The target is a bacterial iron-molybdenum cofactor biosynthesis protein.

Target sequence: MKIAIASNDGQTIAGHFGRTRGFVFYEVENGKIVHKEYRTNDFTGHARGMSGQSHDMDRHGPILFALSGCQAVISQGMGRRIYDDLQSAGIEAFIVRETDTDKAVELYIKQELQDNPDEGCEH

Starting nanobody binder, numbered sequentially rather than by an antibody scheme: QWQLVESGGGLVQAGGSLRLSCTASGFTGILAVMGWYRQTAGNEREWVAFIFLKGGILYADSVKGRFTISRDNAKNTVYLQMNSLKPEDTAVYYCAAEDKDEAGVTHWGQGTPVTVSS

Structure prediction before any mutation:
Amino acid sequence: MKIAIASNDGQTIAGHFGRTRGFVFYEVENGKIVHKEYRTNDFTGHARGMSGQSHDMDRHGPILFALSGCQAVISQGMGRRIYDDLQSAGIEAFIVRETDTDKAVELYIKQELQDNPDEGCEH
Amino acid sequence: QWQLVESGGGLVQAGGSLRLSCTASGFTGILAVMGWYRQTAGNEREWVAFIFLKGGILYADSVKGRFTISRDNAKNTVYLQMNSLKPEDTAVYYCAAEDKDEAGVTHWGQGTPVTVSS
Repeated sequence: MKIAIASNDGQTIAGHFGRTRGFVFYEVENGKIVHKEYRTNDFTGHARGMSGQSHDMDRHGPILFALSGCQAVISQGMGRRIYDDLQSAGIEAFIVRETDTDKAVELYIKQELQDNPDEGCEH
Repeated sequence: QWQLVESGGGLVQAGGSLRLSCTASGFTGILAVMGWYRQTAGNEREWVAFIFLKGGILYADSVKGRFTISRDNAKNTVYLQMNSLKPEDTAVYYCAAEDKDEAGVTHWGQGTPVTVSS
């Protein structure tokens, strides 16, 4: 299975899914991490300083397209529309307090990762 | 080696309709998402509509209510029914897809031109 974690540095979990520089992709087989790769966003317009824009819907599509093969997406925060769009695409969305990407994936595999949508699921 | 093959573009009068199709020719895996982008001269490519393997659908605001996306998973084919076309819909339309096993890697078609005349 594949899990993506929003990250600006490849090691710590980003505070906002829609503004993250990239994602750490994990492949998990038989309860173990078998591959890890950090990829920066190269989606036109979205990852390159689209801060404060009122048209987030037009920018979310390409990110969700890129994550379509993932079972779950993890961030410390995301907009409500992104959270809803992930669920519509059939992708589990987790808003976490955890800061380390490896630890968050380990907790997810153990079914111990807590989702905190009230703390970070805002526009 | 597989490729996305689009068809259905052309010239149409404003208010008319076109149906685009795109097939993943030679593909044997599972496509997690298929969809459409479009590009006008001098502008960045913009997304139009996506349909996800589990049935979720996203539309860009500019086409919502006029365009309908669907897919035939058995044929690895995506369709875009474009109704109530406007001159502003004139663009090259590109099919896009992602293999379920290659997260974050977008595959592109060659593009099919659509011209809507007033």

Every structure and binding effect described here is computed, not measured.

The first mutant carries V105→A in the binder's CDR3 loop, where the valine only grazes target R39. With this edit in place, the binder is predicted to roughly match the starting design, which remains the baseline. A105 makes no lasting contact, and binder A103 loses its contact with target F25. The valine seems to contribute little.

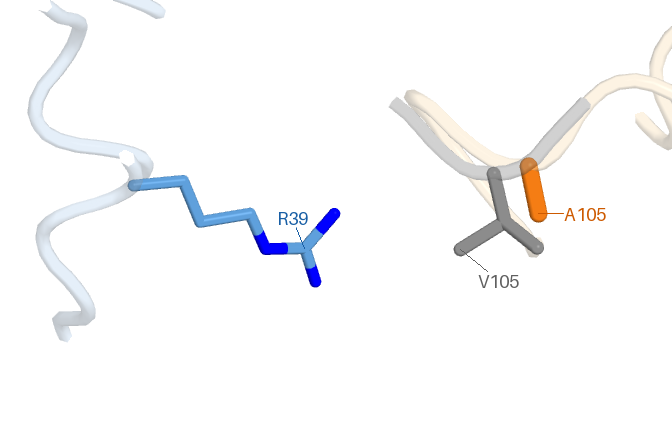
V105→A near target R39, with the old side chain in gray, the new one in orange and target residues in blue. These views use one predicted model apiece and draw its polar contacts as dashes; the text follows the consensus of the predictions, so the two can differ.

Also in CDR3, E102→I replaces a glutamate that brushes target K2. Versus the baseline, this mutant is expected to bind about equally well, and it is set aside. The isoleucine is just as loosely engaged with K2, suggesting that neither a negative charge nor a hydrophobic group achieves much here.

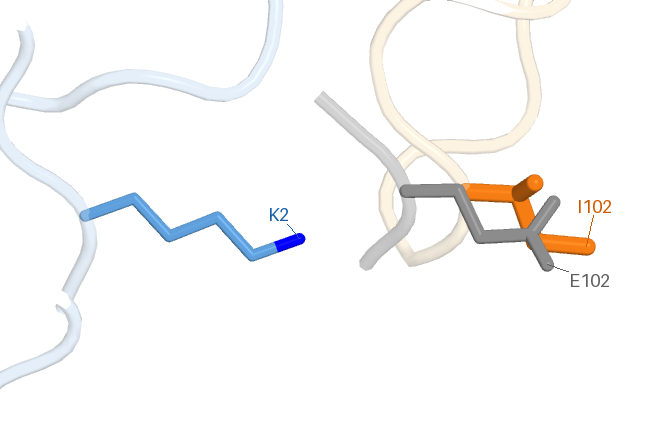
E102→I beside target K2.

G104→F adds a ring to CDR3 at a glycine whose backbone hydrogen-bonds to that of target A66. In this mutant, the binder's modelled hold on the target is stronger, so it becomes the baseline. F104 lies against target F25, R39 and C70, while binder A103 moves from target F25 to K2. Hydrogen bonds to target A66, K2 and R39 are lost, but burying the ring probably more than repays them.

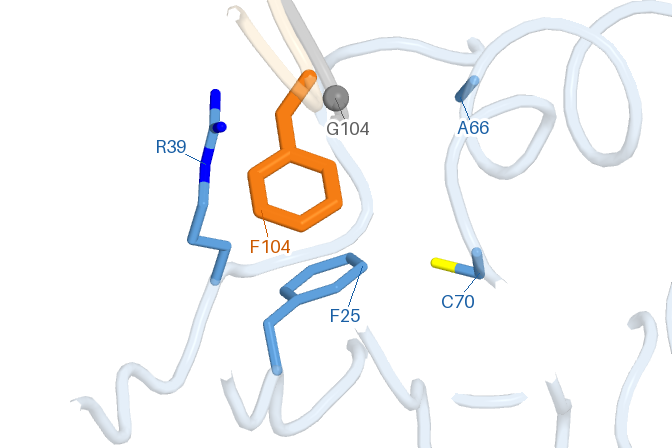
G104→F among target F25, R39, A66 and C70.

The next mutant pairs G56→F in CDR2 with E98→I in CDR3. G56 scarcely reaches target S88, while E98 rests on target A66 and hydrogen-bonds to S68. Carrying both edits, the binder is predicted to outperform the baseline, and both are kept. F56 covers target D85, S88 and A89, and I98 sits against target F65 and A66. Elsewhere, binder L58 loses touch with target D85, and binder D61 loses a salt bridge to target R81. Added nonpolar contact likely outweighs these losses, though neither edit can be credited alone.

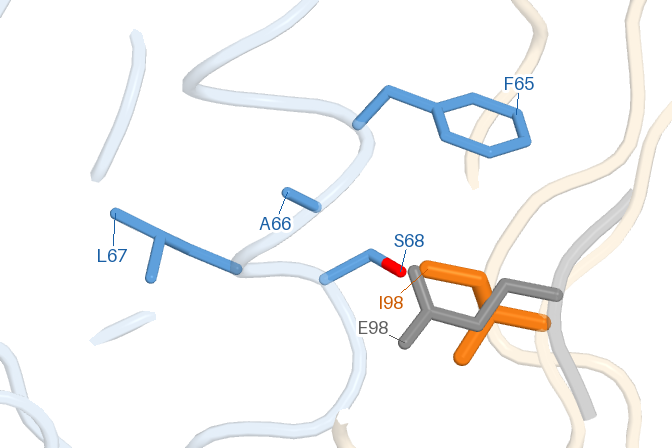
E98→I with target F65, A66, L67 and S68.

A32→S in CDR1 and A96→Y in CDR3 change alanines that touch target S68 and F65, respectively. With these edits in place, the binder is predicted to fall far short of the baseline, and the pair is dropped. No reliable bound arrangement emerges, so there are no new contacts to read. A tyrosine may be too large for the space beside F65, but that is a guess from size.

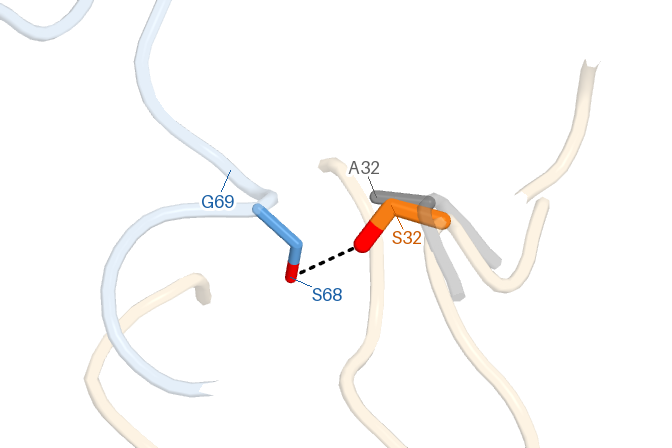
A32→S near target S68 and G69.

V33→Q in CDR1 comes with F52→L in CDR2. V33 contacts target F65 and S68, and F52 spans target L64, F65, S68 and A89. Versus the baseline, this mutant is computed to bind far worse and is discarded. The binder shifts on the target, with Q33 keeping F65 and hydrogen-bonding to S68, and L52 no longer reaching A89. The new bond apparently cannot make up for a poorer nonpolar fit.

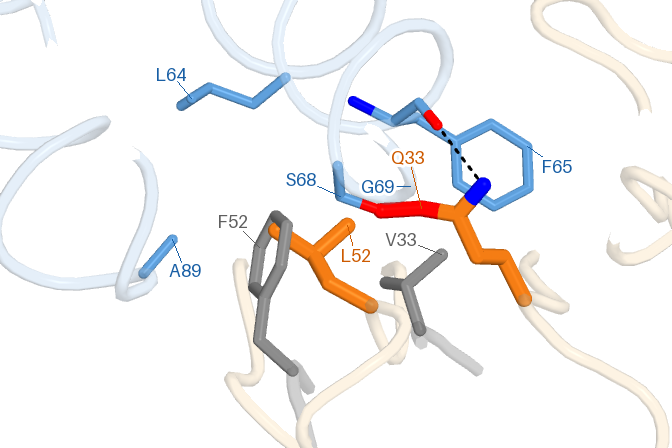
F52→L and V33→Q with target L64, F65, S68, G69 and A89.

F52→A removes that same ring, while I98→L reshapes the side chain lying on target F65 and A66. In this mutant, the predicted hold on the target is weaker, so the baseline stands. L98 keeps both partners, but A52 has no stable contact and the binder again changes position. The missing ring is the likelier cause, although the edits are not tested separately.

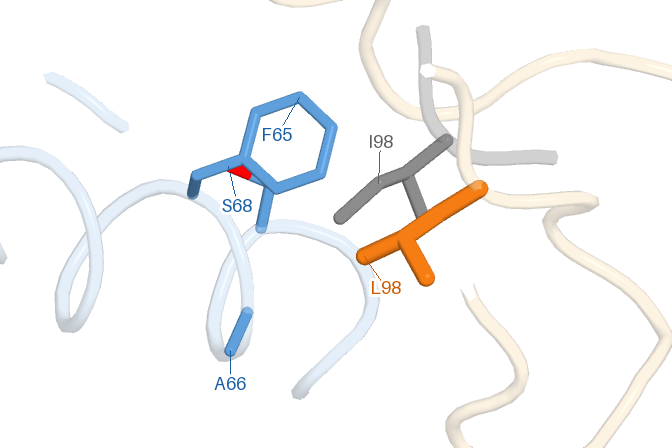
I98→L beside target F65, A66 and S68.

F50→L and I98→F take a ring from CDR2 and add one to CDR3. F50 rests on target G61 and F65, and I98 on target F65 and A66. The binder carrying this pair is expected to underperform the baseline by a wide margin, and neither edit is kept. It cannot be placed on the target with confidence. Both positions border F65, so the fit around that residue may be sensitive to side-chain size.

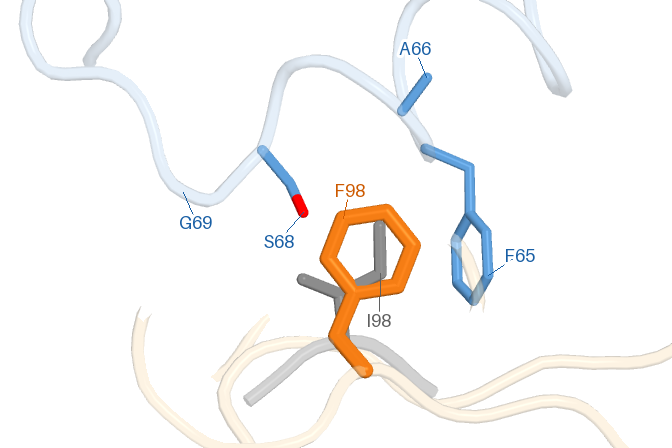
I98→F with target F65, A66, S68 and G69.

A32→S returns, now with K54→N in CDR2. A32 touches target S68, and K54 has no steady partner in the baseline. With these edits in place, the binder is predicted to outperform the baseline and takes its place. S32 stays against S68 and adds a hydrogen bond to it, while N54 bonds to the backbone of target S88 and touches A89. Short polar side chains seem to suit these spots, though their shares of the gain are unknown. Since serine is tolerated here, A96→Y becomes the main suspect in the earlier pairing.

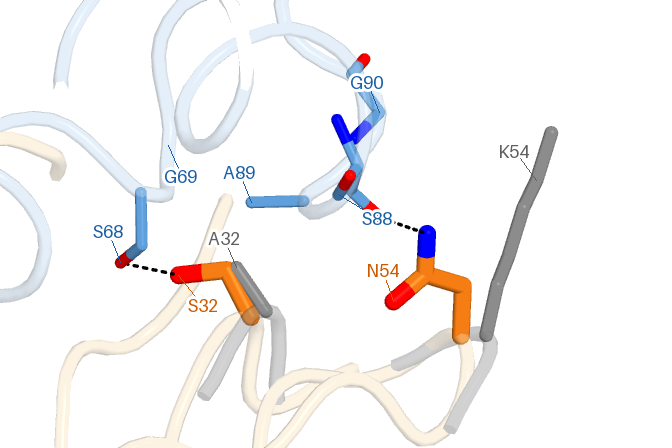
A32→S and K54→N with target S68, G69, S88, A89 and G90.

F50→Q and F56→L replace two CDR2 rings. F50 now contacts target G61, P62 and F65, and F56 covers target D85, S88 and A89. Versus the baseline, the mutant is modelled to bind worse and is not retained. Q50 hydrogen-bonds to the backbone of G61 but loses P62, and L56 loses D85. Reduced coverage of the target's helices at either position could account for the decline.

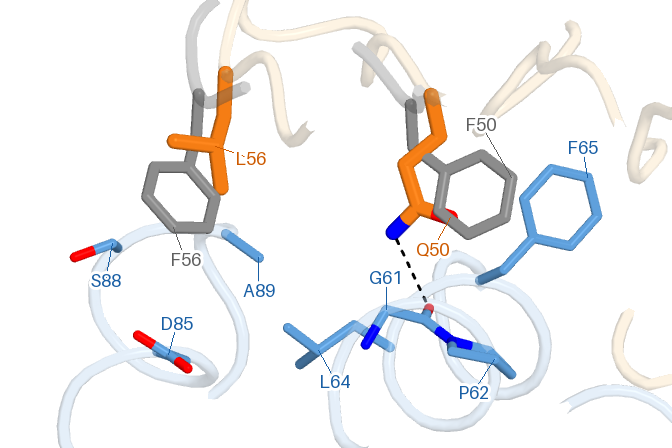
F50→Q and F56→L with target G61, P62, L64, F65, D85, S88 and A89.

L58→Q alters a CDR2 leucine that leans on target L64, and K100→E reverses a CDR3 charge that just brushes target K2. In this mutant, the computed hold on the target is far weaker, and the baseline is unchanged. The binder shifts, leaving Q58 only skimming target L64 and D85, and E100 without a stable partner. No salt bridge to K2 forms, and losing the leucine-to-leucine contact is a plausible cost.

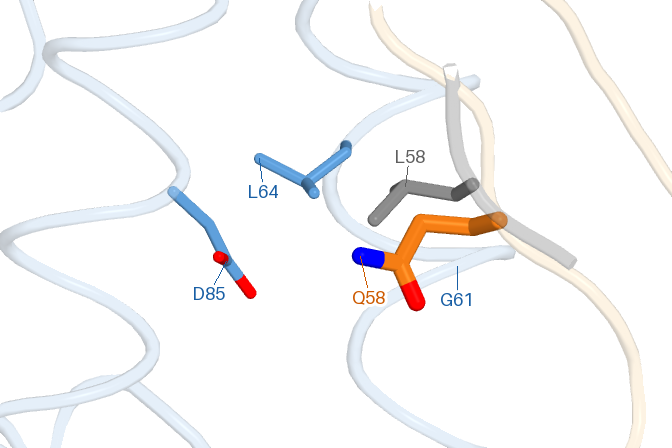
L58→Q near target G61, L64 and D85.

V33→Y and N54→Y introduce two tyrosines. V33 sits against target F65 and S68, while N54 bonds to the backbone of target S88 and touches A89. Carrying both, the binder is predicted to perform far below the baseline, so they are dropped. No dependable bound structure results. Crowding by either ring, or loss of the asparagine's hydrogen bond, might be responsible.

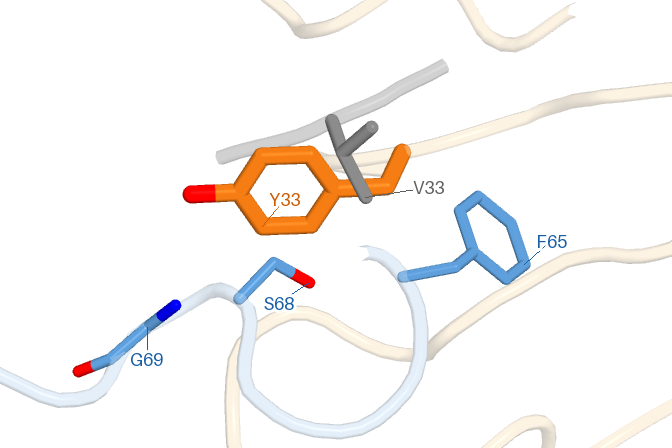
V33→Y beside target F65, S68 and G69.

F56→I changes only the ring that covers target D85, S88 and A89. With this edit in place, the binder is expected to underperform the baseline greatly, and F56 stays. I56 retains S88 and A89 but loses D85, as leucine did. Binder N54 trades its packing against target A89 for a hydrogen bond to that residue's backbone, and binder E44 stops resting on target H46. A broad, flat ring probably fits this surface better than a branched chain, though these modest changes do not fully explain so large a drop.

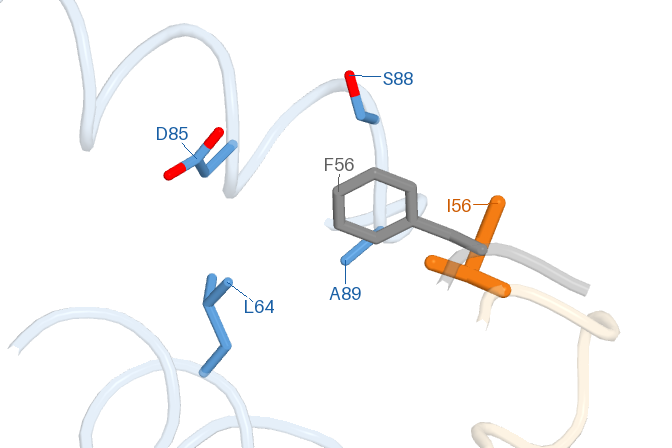
F56→I with target L64, D85, S88 and A89.

N54→F is combined with L58→Q, changing the asparagine that engages target S88 and A89 and the leucine on target L64. Versus the baseline, this mutant is predicted to bind far worse and is set aside. Its position on the target is too uncertain to interpret. Both mutants with a ring at 54 fare poorly, as do both with glutamine at 58, but neither change is seen alone.

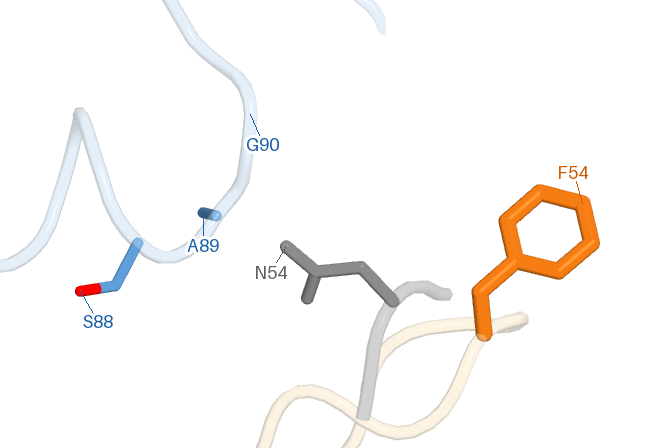
N54→F near target S88, A89 and G90.

V33→A and F56→L shrink the valine on target F65 and S68 and the ring on target D85, S88 and A89. In this mutant, the modelled hold is weaker, so the baseline remains. A33 keeps only F65, and L56 again misses D85. Every replacement of F56 loses that contact, which supports a role for the ring's reach, although the smaller side chain at 33 may also cost something.

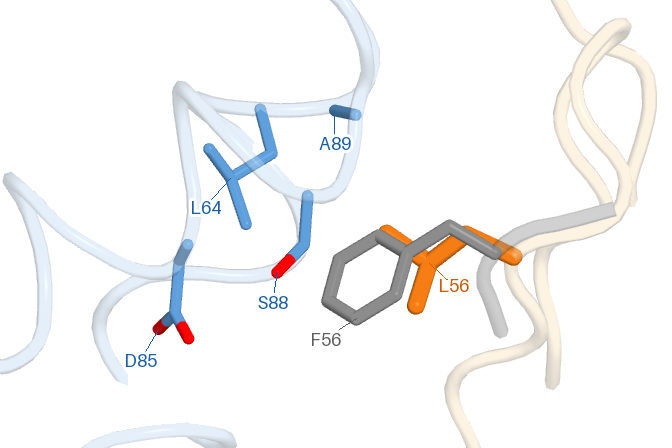
F56→L with target L64, D85, S88 and A89.

F52→Y adds a hydroxyl to the ring on target L64, S68 and A89, while I98→K puts a charge where isoleucine meets target F65 and A66. The binder carrying these edits is predicted to underperform the baseline, and neither is adopted. Y52 keeps its partners and hydrogen-bonds to the backbone of target L64 and F65, and K98 still touches F65 and A66. Binder F50 loses target P62, and binder N54 loses target A89. Stripping water from polar groups in this largely nonpolar patch may cost more than the new bonds return.

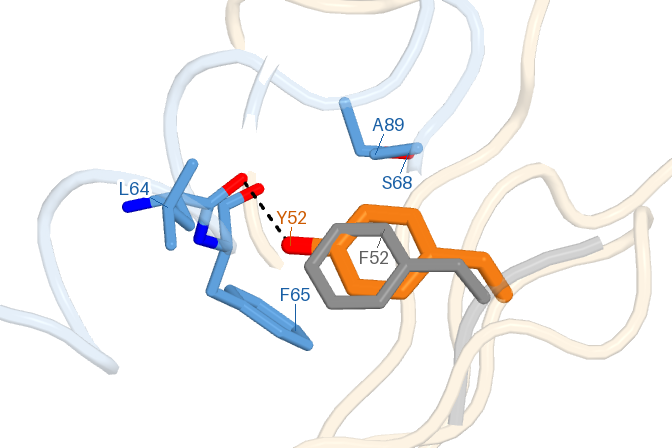
F52→Y among target L64, F65, S68 and A89.

The best design overall carries A32→S, K54→N, G56→F, E98→I and G104→F. It is predicted to bind far better than the starting nanobody, and its interface is modelled with confidence.

Final sequence: QWQLVESGGGLVQAGGSLRLSCTASGFTGILSVMGWYRQTAGNEREWVAFIFLNGFILYADSVKGRFTISRDNAKNTVYLQMNSLKPEDTAVYYCAAIDKDEAFVTHWGQGTPVTVSS

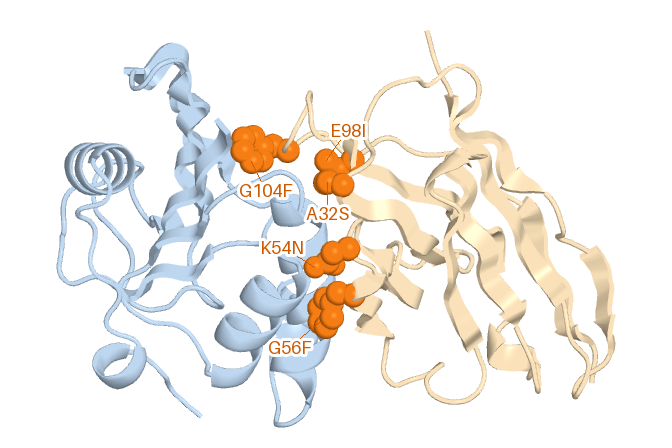
The whole final complex, with the target in pale blue, the binder in pale orange and the side chains that differ from the start as orange spheres.

Against this target, the predictions favor a close, nonpolar fit around the helix bearing L64, F65 and A66. The binder supplies it with phenylalanines at 50 and 52, aliphatic side chains at 33, 58 and 98, and a small alanine at 96, supported by W47 and T106. Two more rings extend the interface: binder F104 by target K2, F25, F43 and C70, and binder F56 across target D85, S88 and A89. These two have the clearest evidence, because single edits test them. Short hydrogen-bonding residues are favored as a pair at binder positions 32 and 54, facing target S68 and the backbone of S88.

The predictions disfavor shrinking the binder's rings at 50, 52 or 56, adding rings at 33, 54, 96 or 98, and placing polar or charged groups at 33, 50, 52, 58 or 98, although most of these warnings rest on paired edits. The edits tried at 102 and 105 make little difference. New hydrogen bonds appear most useful where they leave the nonpolar fit intact.